# Antibody Fv design against the PUA domain of ribosomal RNA large subunit methyltransferase I

The target was the PUA domain of ribosomal RNA large subunit methyltransferase I from Pseudoalteromonas translucida.

Target sequence: TSAVYLQAGRDKSLKRKHPWLFSKAIKKIKGKPGLGDTVTIHDSEGKFLATAAYSPHSQIRARVWSFDEKEVIDQHFF

Starting Fv, numbered sequentially along each chain: VH: QVQLQESGPGLVKPSQTLSLTCSFSGFSDNDDDTFLGWIRQPSGKGLEWLAYILPDDDKNYNPSLKSRLTISKDTSKNQVSLKITSVTAADTAVYFCARLDGQGLDYWGQGTLVTVSS VL: DIQMTQSTSSLSASVGDRVTITCRASQRIFGFLAWYQQKPGKAVKLLIYYADRLQSGVPSRFSGSGSGTDYTLTISSLQQEDFATYFCQQLMGEPFTFGQGTKLEIK

Predicted complex (target, then binder):
Amino acid sequence: TSAVYLQAGRDKSLKRKHPWLFSKAIKKIKGKPGLGDTVTIHDSEGKFLATAAYSPHSQIRARVWSFDEKEVIDQHFF
Amino acid sequence: QVQLQESGPGLVKPSQTLSLTCSFSGFSDNDDDTFLGWIRQPSGKGLEWLAYILPDDDKNYNPSLKSRLTISKDTSKNQVSLKITSVTAADTAVYFCARLDGQGLDYWGQGTLVTVSS
Amino acid sequence: DIQMTQSTSSLSASVGDRVTITCRASQRIFGFLAWYQQKPGKAVKLLIYYADRLQSGVPSRFSGSGSGTDYTLTISSLQQEDFATYFCQQLMGEPFTFGQGTKLEIK
Repeated sequence: TSAVYLQAGRDKSLKRKHPWLFSKAIKKIKGKPGLGDTVTIHDSEGKFLATAAYSPHSQIRARVWSFDEKEVIDQHFF
Repeated sequence: QVQLQESGPGLVKPSQTLSLTCSFSGFSDNDDDTFLGWIRQPSGKGLEWLAYILPDDDKNYNPSLKSRLTISKDTSKNQVSLKITSVTAADTAVYFCARLDGQGLDYWGQGTLVTVSS
Repeated sequence: DIQMTQSTSSLSASVGDRVTITCRASQRIFGFLAWYQQKPGKAVKLLIYYADRLQSGVPSRFSGSGSGTDYTLTISSLQQEDFATYFCQQLMGEPFTFGQGTKLEIK
């Protein structure tokens, strides 16, 4: 599963459970996720924050499906 | 309580610039969660997404209107503005501003009619 | 751009009817779809977000479903106040396009 790592201090919205991650908050992407691919989102120290759907061409780069690390996510879930 | 109110010129002549203002209250426009967008609806027709502005002032414009659109905000006045240059009769519509809280457009203004006519 | 098509522009129904309104996207949108209700003289109201999640304050007779490119709004037992125009909107990619609307009228 591809992973997204945030810039330091750019995790505030996700910690408030806001479901969108904007492109300017991202520091690094591990993998090459395509449209609708599942990614994990991590803070600047590598801690899990959320599981989300990725959109490579949107300024809203990821849309959170779950804030629970243990939740099983299947693309058919949607 | 969240409220949004559009204001505009009512009538604009072809080739002129249409300027719209959305005044909002009941939320902070510098919240990381707040984003504002503009939508229009020609009489008896569907809704057309125009533009949005993010809390960090990042912007996105519908490419079908190309560079005719400019969105801006004034946080000291709780206002977001939209300009459309070089208007034609095709720009006649009711114009709405709306808030997105990350789930959908949960609050809309009542809309303001703009007519483009000679 | 992602095109959103509501194949039915107008639909007649009676109070108590079960009504289904459909919306099709030109490409997969992964459930990033909202439904809105528009009545003359009133602000547009968000009904459903994320394809199947009910917005706070919306009656439970409204529900959403769908996946991939095909999405549905259902009103399980139509009430007098539900006669309105209904729009879908995709939120998968900019511009966040709308369907052309379905007007629900009194039979």

All structures, and every judgment of stronger, weaker or unchanged binding, were computed rather than measured.

## CDR-H3 and CDR-L1

Trial 1 combined heavy-chain G102Y with light-chain F30H, F32H and F96W, and the modeled complex suggested about the same binding as the starting sequence. In a shifted pose, heavy-chain Tyr102 hydrogen-bonded to target His18 and covered His18, Pro19 and Trp20, where glycine had offered a backbone hydrogen bond to Trp20. Light-chain His32 bonded to the target Val64 backbone, while light-chain position 30 moved from target Leu35 and Gly36 to Trp65. Heavy-chain salt bridges were both gained and lost, and the changes were not kept.

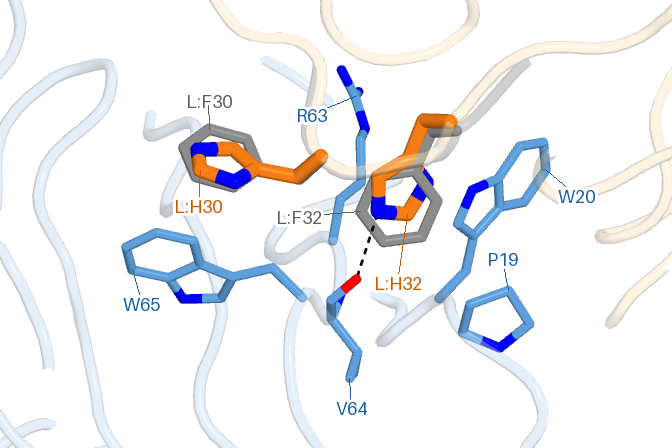
Light-chain F32H and F30H near target Pro19, Val64 and Trp65, with the old binder overlaid on the new pose, old side chains gray, new ones orange and target residues blue. In every panel, a dashed line is a polar contact in that particular model; the description keeps to bonds found in a majority of the models.

Trial 2 concerned heavy-chain D33E, G102Y and L105I with light-chain F32H: predicted binding improved. The pose shifted, and heavy-chain Tyr102 again covered target His18 through Trp20. Light-chain His32 kept phenylalanine's contact with target Arg63, exchanged Ala53 for Pro19 and bonded to the Val64 backbone, which a phenyl ring cannot do. Heavy-chain Glu33 traded target Arg16 and His18 for a Ser13 hydrogen bond and Phe22 packing; heavy-chain Ile105 made no lasting contact. No single change could be credited, and all four entered the parent sequence.

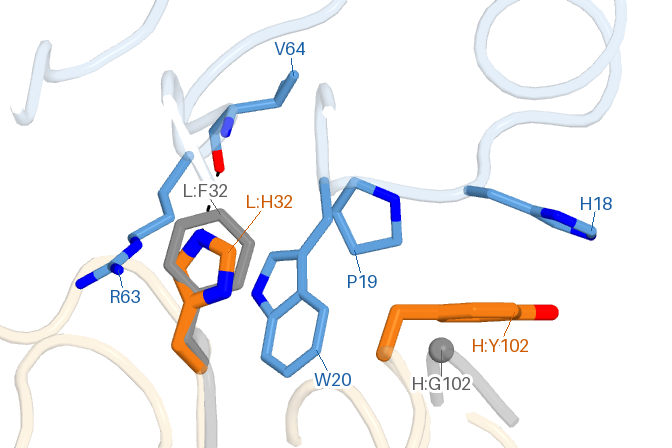
Light-chain F32H and heavy-chain G102Y near target His18, Trp20 and Val64, with the old binder overlaid on the new pose.

## CDR-H2 and target Gln59

After heavy-chain D29F, D58G, N60E and I105L in trial 3, the modeled interface was plausibly as stable as before. Heavy-chain Gly58 gave up aspartate's hydrogen bond and packing with target Gln59, and heavy-chain Glu60 only grazed that loop. The other two positions had no steady contact before or after. The parent sequence stayed.

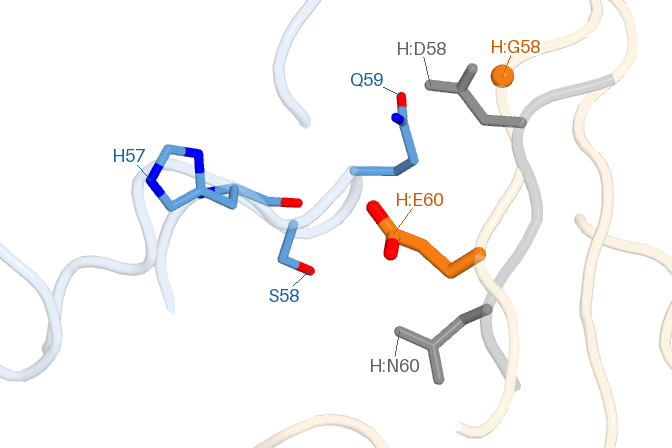
Heavy-chain D58G and N60E beside target His57, Ser58 and Gln59.

Trial 4 made heavy-chain D58G alone, and the model suggested tighter binding than the parent sequence. Contact with target Gln59 nearly vanished, so the contacts did not explain the gain. Glycine may have eased the loop's conformation or avoided the cost of partly burying a charge. D58G was carried forward; its companions in trial 3 had apparently offset its benefit.

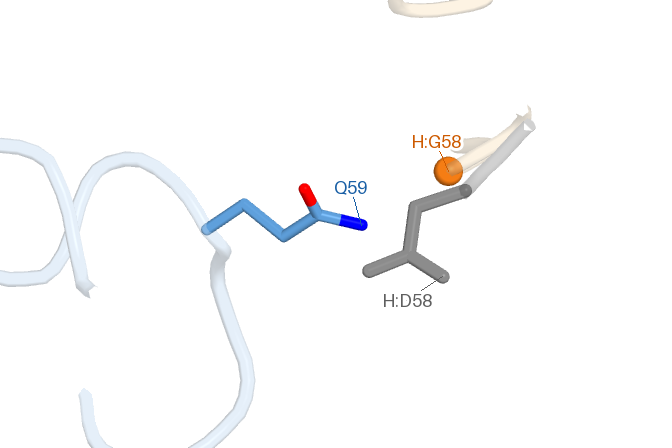
Heavy-chain D58G beside target Gln59.

## Around target Trp20 and Trp65

Trial 5 brought heavy-chain G58S and Y102S together with light-chain F30I and F96W: predicted binding worsened greatly. Heavy-chain Ser102 kept the hydrogen bond to target His18 and touched Trp20 and Phe22, but lost tyrosine's packing against His18 and Pro19. The ring's broad surface may therefore have mattered. However, heavy-chain Ser58 also replaced the favorable glycine, and light-chain Ile30 put a branched side chain against target Trp65. None was kept.

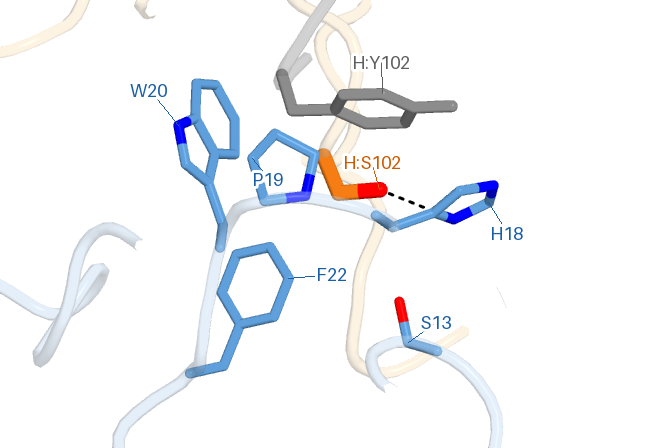
Heavy-chain Y102S among target His18, Pro19, Trp20 and Phe22.

With heavy-chain L54T and light-chain F30H, G93Q and F96W in trial 6, the modeled interface was plausibly more stable. Light-chain Trp96 rested against target Trp20 and Ile60, which the smaller phenylalanine had only brushed, and light-chain Gln93 reached target Leu35, which glycine had not. Heavy-chain Thr54 and light-chain His30 retained contact with target Gln59 and Trp65, respectively. Fuller packing by CDR-L3 was a likely contributor, though not isolated. All four changes joined the parent sequence.

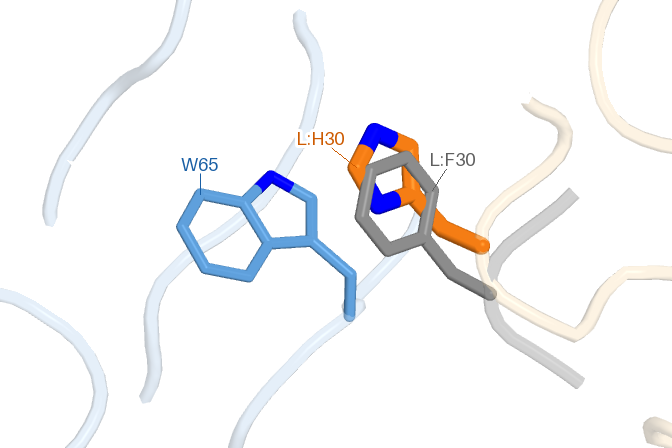
Light-chain F30H beside target Trp65.

## The heavy chain at target Lys24 and Phe22

For trial 7, with heavy-chain D32Q, D56W and D101I plus light-chain H30K, the modeled complex suggested much looser binding. Heavy-chain Asp32 had formed salt bridges with target Arg10 and Lys24, and heavy-chain Asp56 with that same lysine. Their neutral replacements touched the lysine but could not balance its charge, a probable cost. Light-chain Lys30 still met target Trp65, and heavy-chain position 101 remained marginal. The set was discarded.

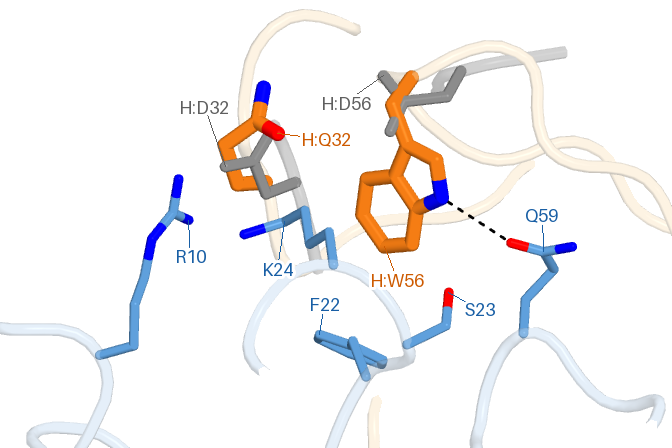
Heavy-chain D56W and D32Q near target Arg10, Phe22, Lys24 and Gln59.

In trial 8 the changes were heavy-chain D29F and F35L with light-chain R53S and W96F: computed binding worsened. Heavy-chain Leu35 kept target Phe22 but exchanged Ile60 for Trp20. Light-chain Ser53, presumably too short, lost arginine's hydrogen bond to the target Lys17 backbone. Light-chain Phe96 retained tryptophan's partners, yet light-chain hydrogen bonds to target Arg63 and Val64 disappeared elsewhere. The parent sequence was retained.

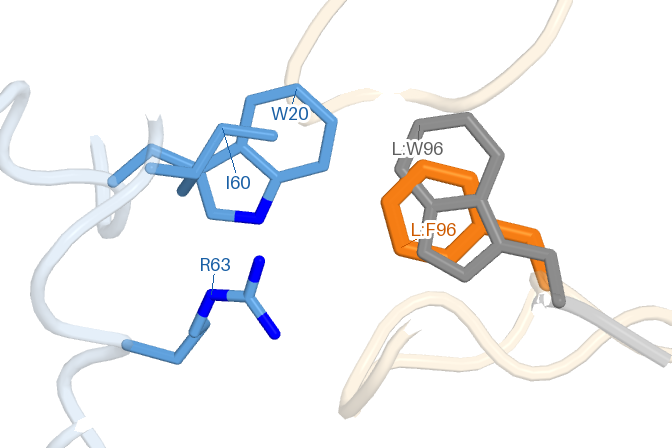
Light-chain W96F near target Trp20, Ile60 and Arg63.

Following heavy-chain F35L and light-chain H30F, R53S and W96F in trial 9, the predicted interface was plausibly less stable than that of the parent sequence. The pose moved, light-chain Phe30 and Ser53 had no steady partners, and light-chain Phe96 only skimmed target Ile60 and Arg63. The three changes shared with trial 8 were suspects, but could not be separated. Nothing was carried forward.

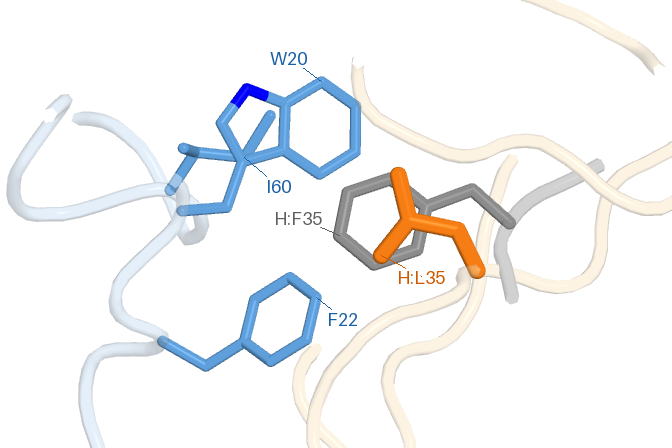
Heavy-chain F35L near target Trp20, Phe22 and Ile60.

## The light chain along target Arg63 to Trp65

Trial 10 introduced heavy-chain N60E and light-chain H32Y, Q93G and W96F, and the model pointed to far weaker binding. Heavy-chain Glu60 gained hydrogen bonds to target Gln59, and light-chain Tyr32 preserved histidine's contacts. Against this, the two CDR-L3 reversions gave up packing on target Leu35, Trp20 and Ile60, and heavy-chain Asp32 lost target Lys24. The new polar contacts apparently did not compensate, and the changes were dropped.

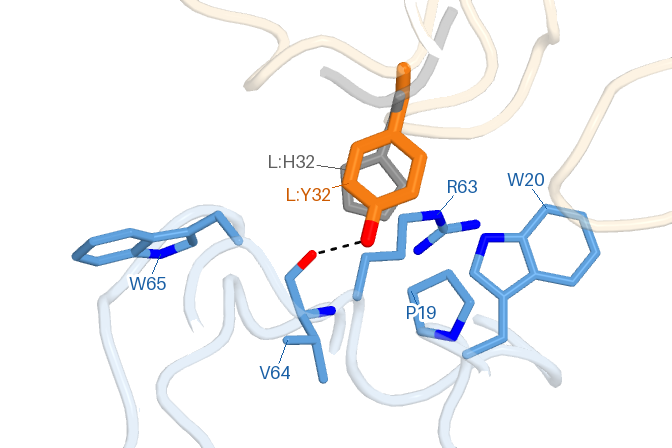
Light-chain H32Y near target Pro19, Arg63 and Val64.

Trial 11 involved heavy-chain F35W and light-chain H30I, M92Y and E94D: predicted binding fell sharply. Every changed position kept its partners, including the salt bridge from light-chain position 94 to target Arg63, and heavy-chain Trp35 added target Gln59. These contacts did not explain the decline, although heavy-chain Asp32 again parted from target Lys24. The parent sequence stood.

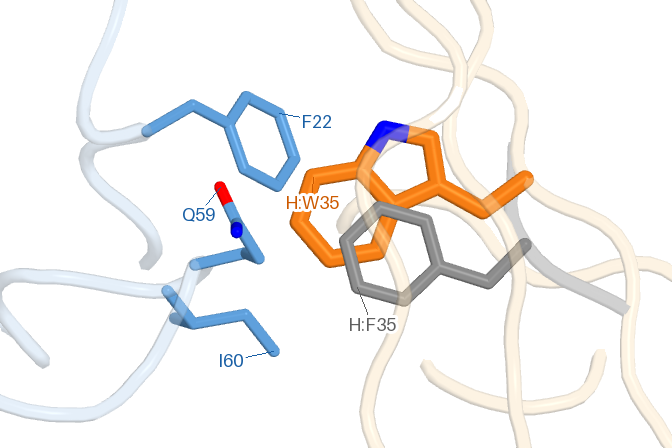
Heavy-chain F35W near target Phe22, Gln59 and Ile60.

After heavy-chain L100D and light-chain H30F, R53S and Q93G in trial 12, the interface was predicted to be much less stable. No reliable pose emerged, so new contacts could not be read. The changes removed light-chain side chains that had reached target Lys17 and Leu35, and may have placed an unpaired heavy-chain charge near target Trp20. They were rejected.

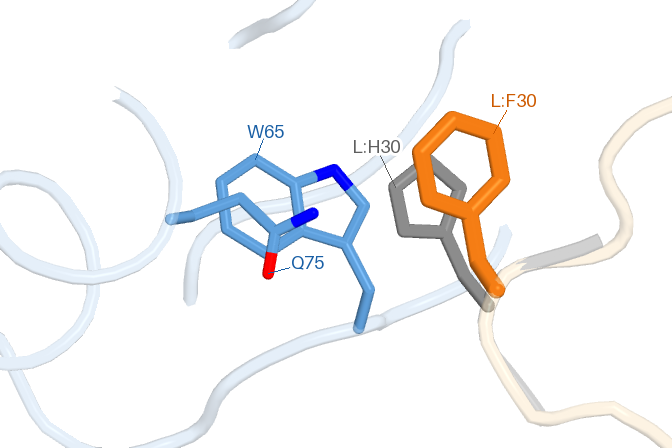
Light-chain H30F with target Trp65 and Gln75.

For heavy-chain L36F and light-chain H30F, D52S and Q93S in trial 13, the modeled complex suggested essentially unchanged binding. Light-chain Phe30 lay against target Trp65 as histidine had, while light-chain Ser93 lost target Leu35. The other two positions made no steady contact in either form. Phenylalanine thus seemed tolerable here, and the leucine contact dispensable. The parent sequence was not replaced.

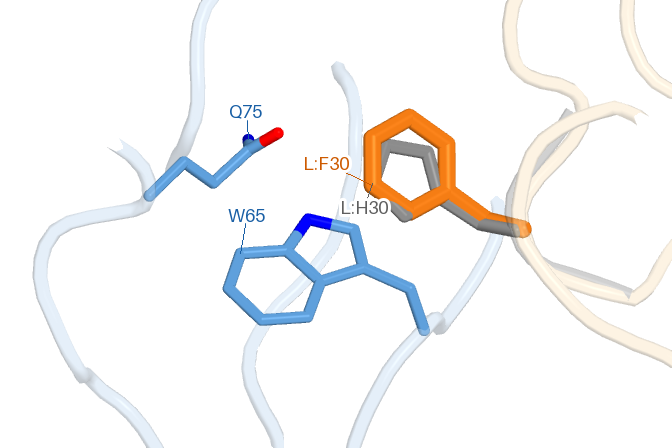
Light-chain H30F shown with target Trp65 and Gln75.

Trial 14 consisted of light-chain H30V alone: predicted binding worsened greatly. Valine still touched target Trp65, but heavy-chain hydrogen bonds to target Ser13 and Ser58 were lost as contacts rearranged elsewhere. A flat ring against the tryptophan may have seated the Fv in a way that a short, branched side chain could not. This would also fit the tolerance of phenylalanine in trial 13 and the declines that included isoleucine or lysine. Histidine stayed.

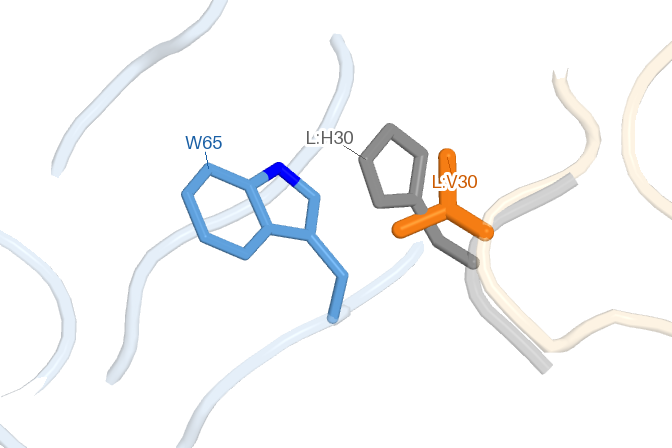
Light-chain H30V beside target Trp65.

## Polar and aromatic contacts across both chains

With heavy-chain D32W and Y52Q and light-chain L91K and E94L in trial 15, the computed interface was plausibly far less stable. The Fv could not be placed with confidence. The replaced acids had formed salt bridges with target Arg10, Lys24 and Arg63, the tyrosine had bonded to target Ser58, and the leucine had rested on target Trp20. Removing paired charges while adding one at a hydrophobic contact was a likely cause. None was adopted.

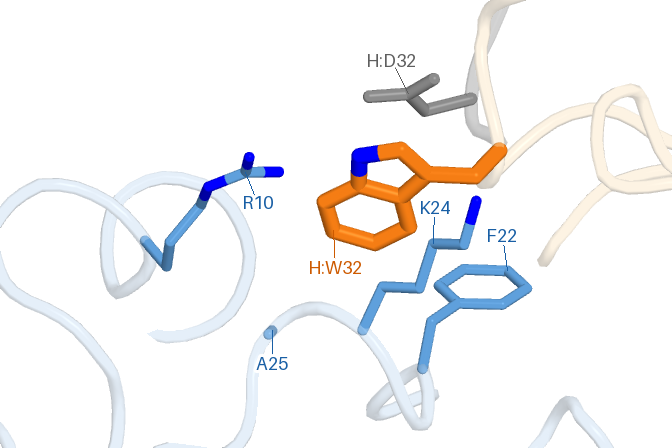
Heavy-chain D32W with target Arg10, Phe22 and Lys24.

Trial 16 combined heavy-chain F35W with light-chain H32M, R53Q and W96Y, and modeling suggested much looser binding than the parent sequence. Without a dependable pose, only the old contacts offered clues. Light-chain His32 and Arg53 had bonded to the target backbone, a role poorly suited to methionine, and both altered aromatic positions had packed on target Ile60. The changes were set aside.

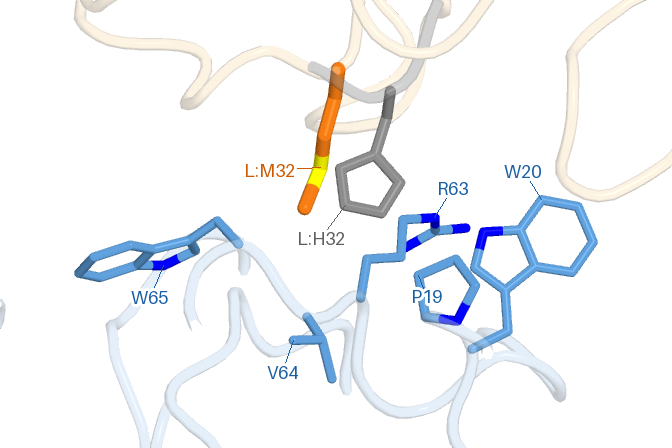
Light-chain H32M with target Pro19, Arg63 and Val64.

## The whole interface

The best design came from trial 6 and carried heavy-chain D33E, L54T, D58G, G102Y and L105I with light-chain F30H, F32H, G93Q and F96W. Its predicted binding was far better than the starting sequence's, with moderate confidence in the modeled interface.

Final sequence: VH: QVQLQESGPGLVKPSQTLSLTCSFSGFSDNDDETFLGWIRQPSGKGLEWLAYITPDDGKNYNPSLKSRLTISKDTSKNQVSLKITSVTAADTAVYFCARLDYQGIDYWGQGTLVTVSS VL: DIQMTQSTSSLSASVGDRVTITCRASQRIHGHLAWYQQKPGKAVKLLIYYADRLQSGVPSRFSGSGSGTDYTLTISSLQQEDFATYFCQQLMQEPWTFGQGTKLEIK

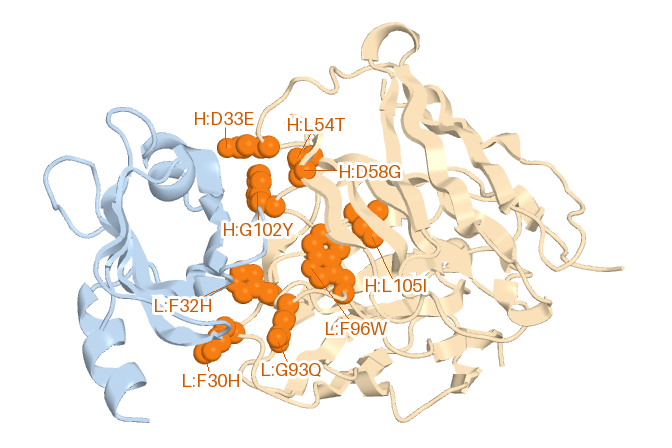
The final complex, with the target pale blue, the binder pale orange and side chains that differ from the start as orange spheres.

The predictions favored rings against the target's aromatic and nonpolar surface: heavy-chain Tyr102 over target His18 to Trp20, heavy-chain Phe35 on target Phe22 and Ile60, light-chain Trp96 on target Trp20 and Ile60, and histidine or perhaps phenylalanine at light-chain position 30 on target Trp65. They also favored acids opposite the basic residues, with heavy-chain Asp32 and Asp56 at the target's Arg10 and Lys24 patch and light-chain Glu94 at target Arg63. Light-chain His32 and Arg53 supplied hydrogen bonds to the target backbone, and glycine was preferred to aspartate at heavy-chain position 58.

The predictions disfavored valine at light-chain position 30, along with combinations that neutralized those acids, shortened light-chain Arg53, shrank heavy-chain Tyr102 or light-chain Trp96, or resized heavy-chain Phe35. Only heavy-chain D58G and light-chain H30V were tried alone, so the other preferences remained inferences from grouped changes.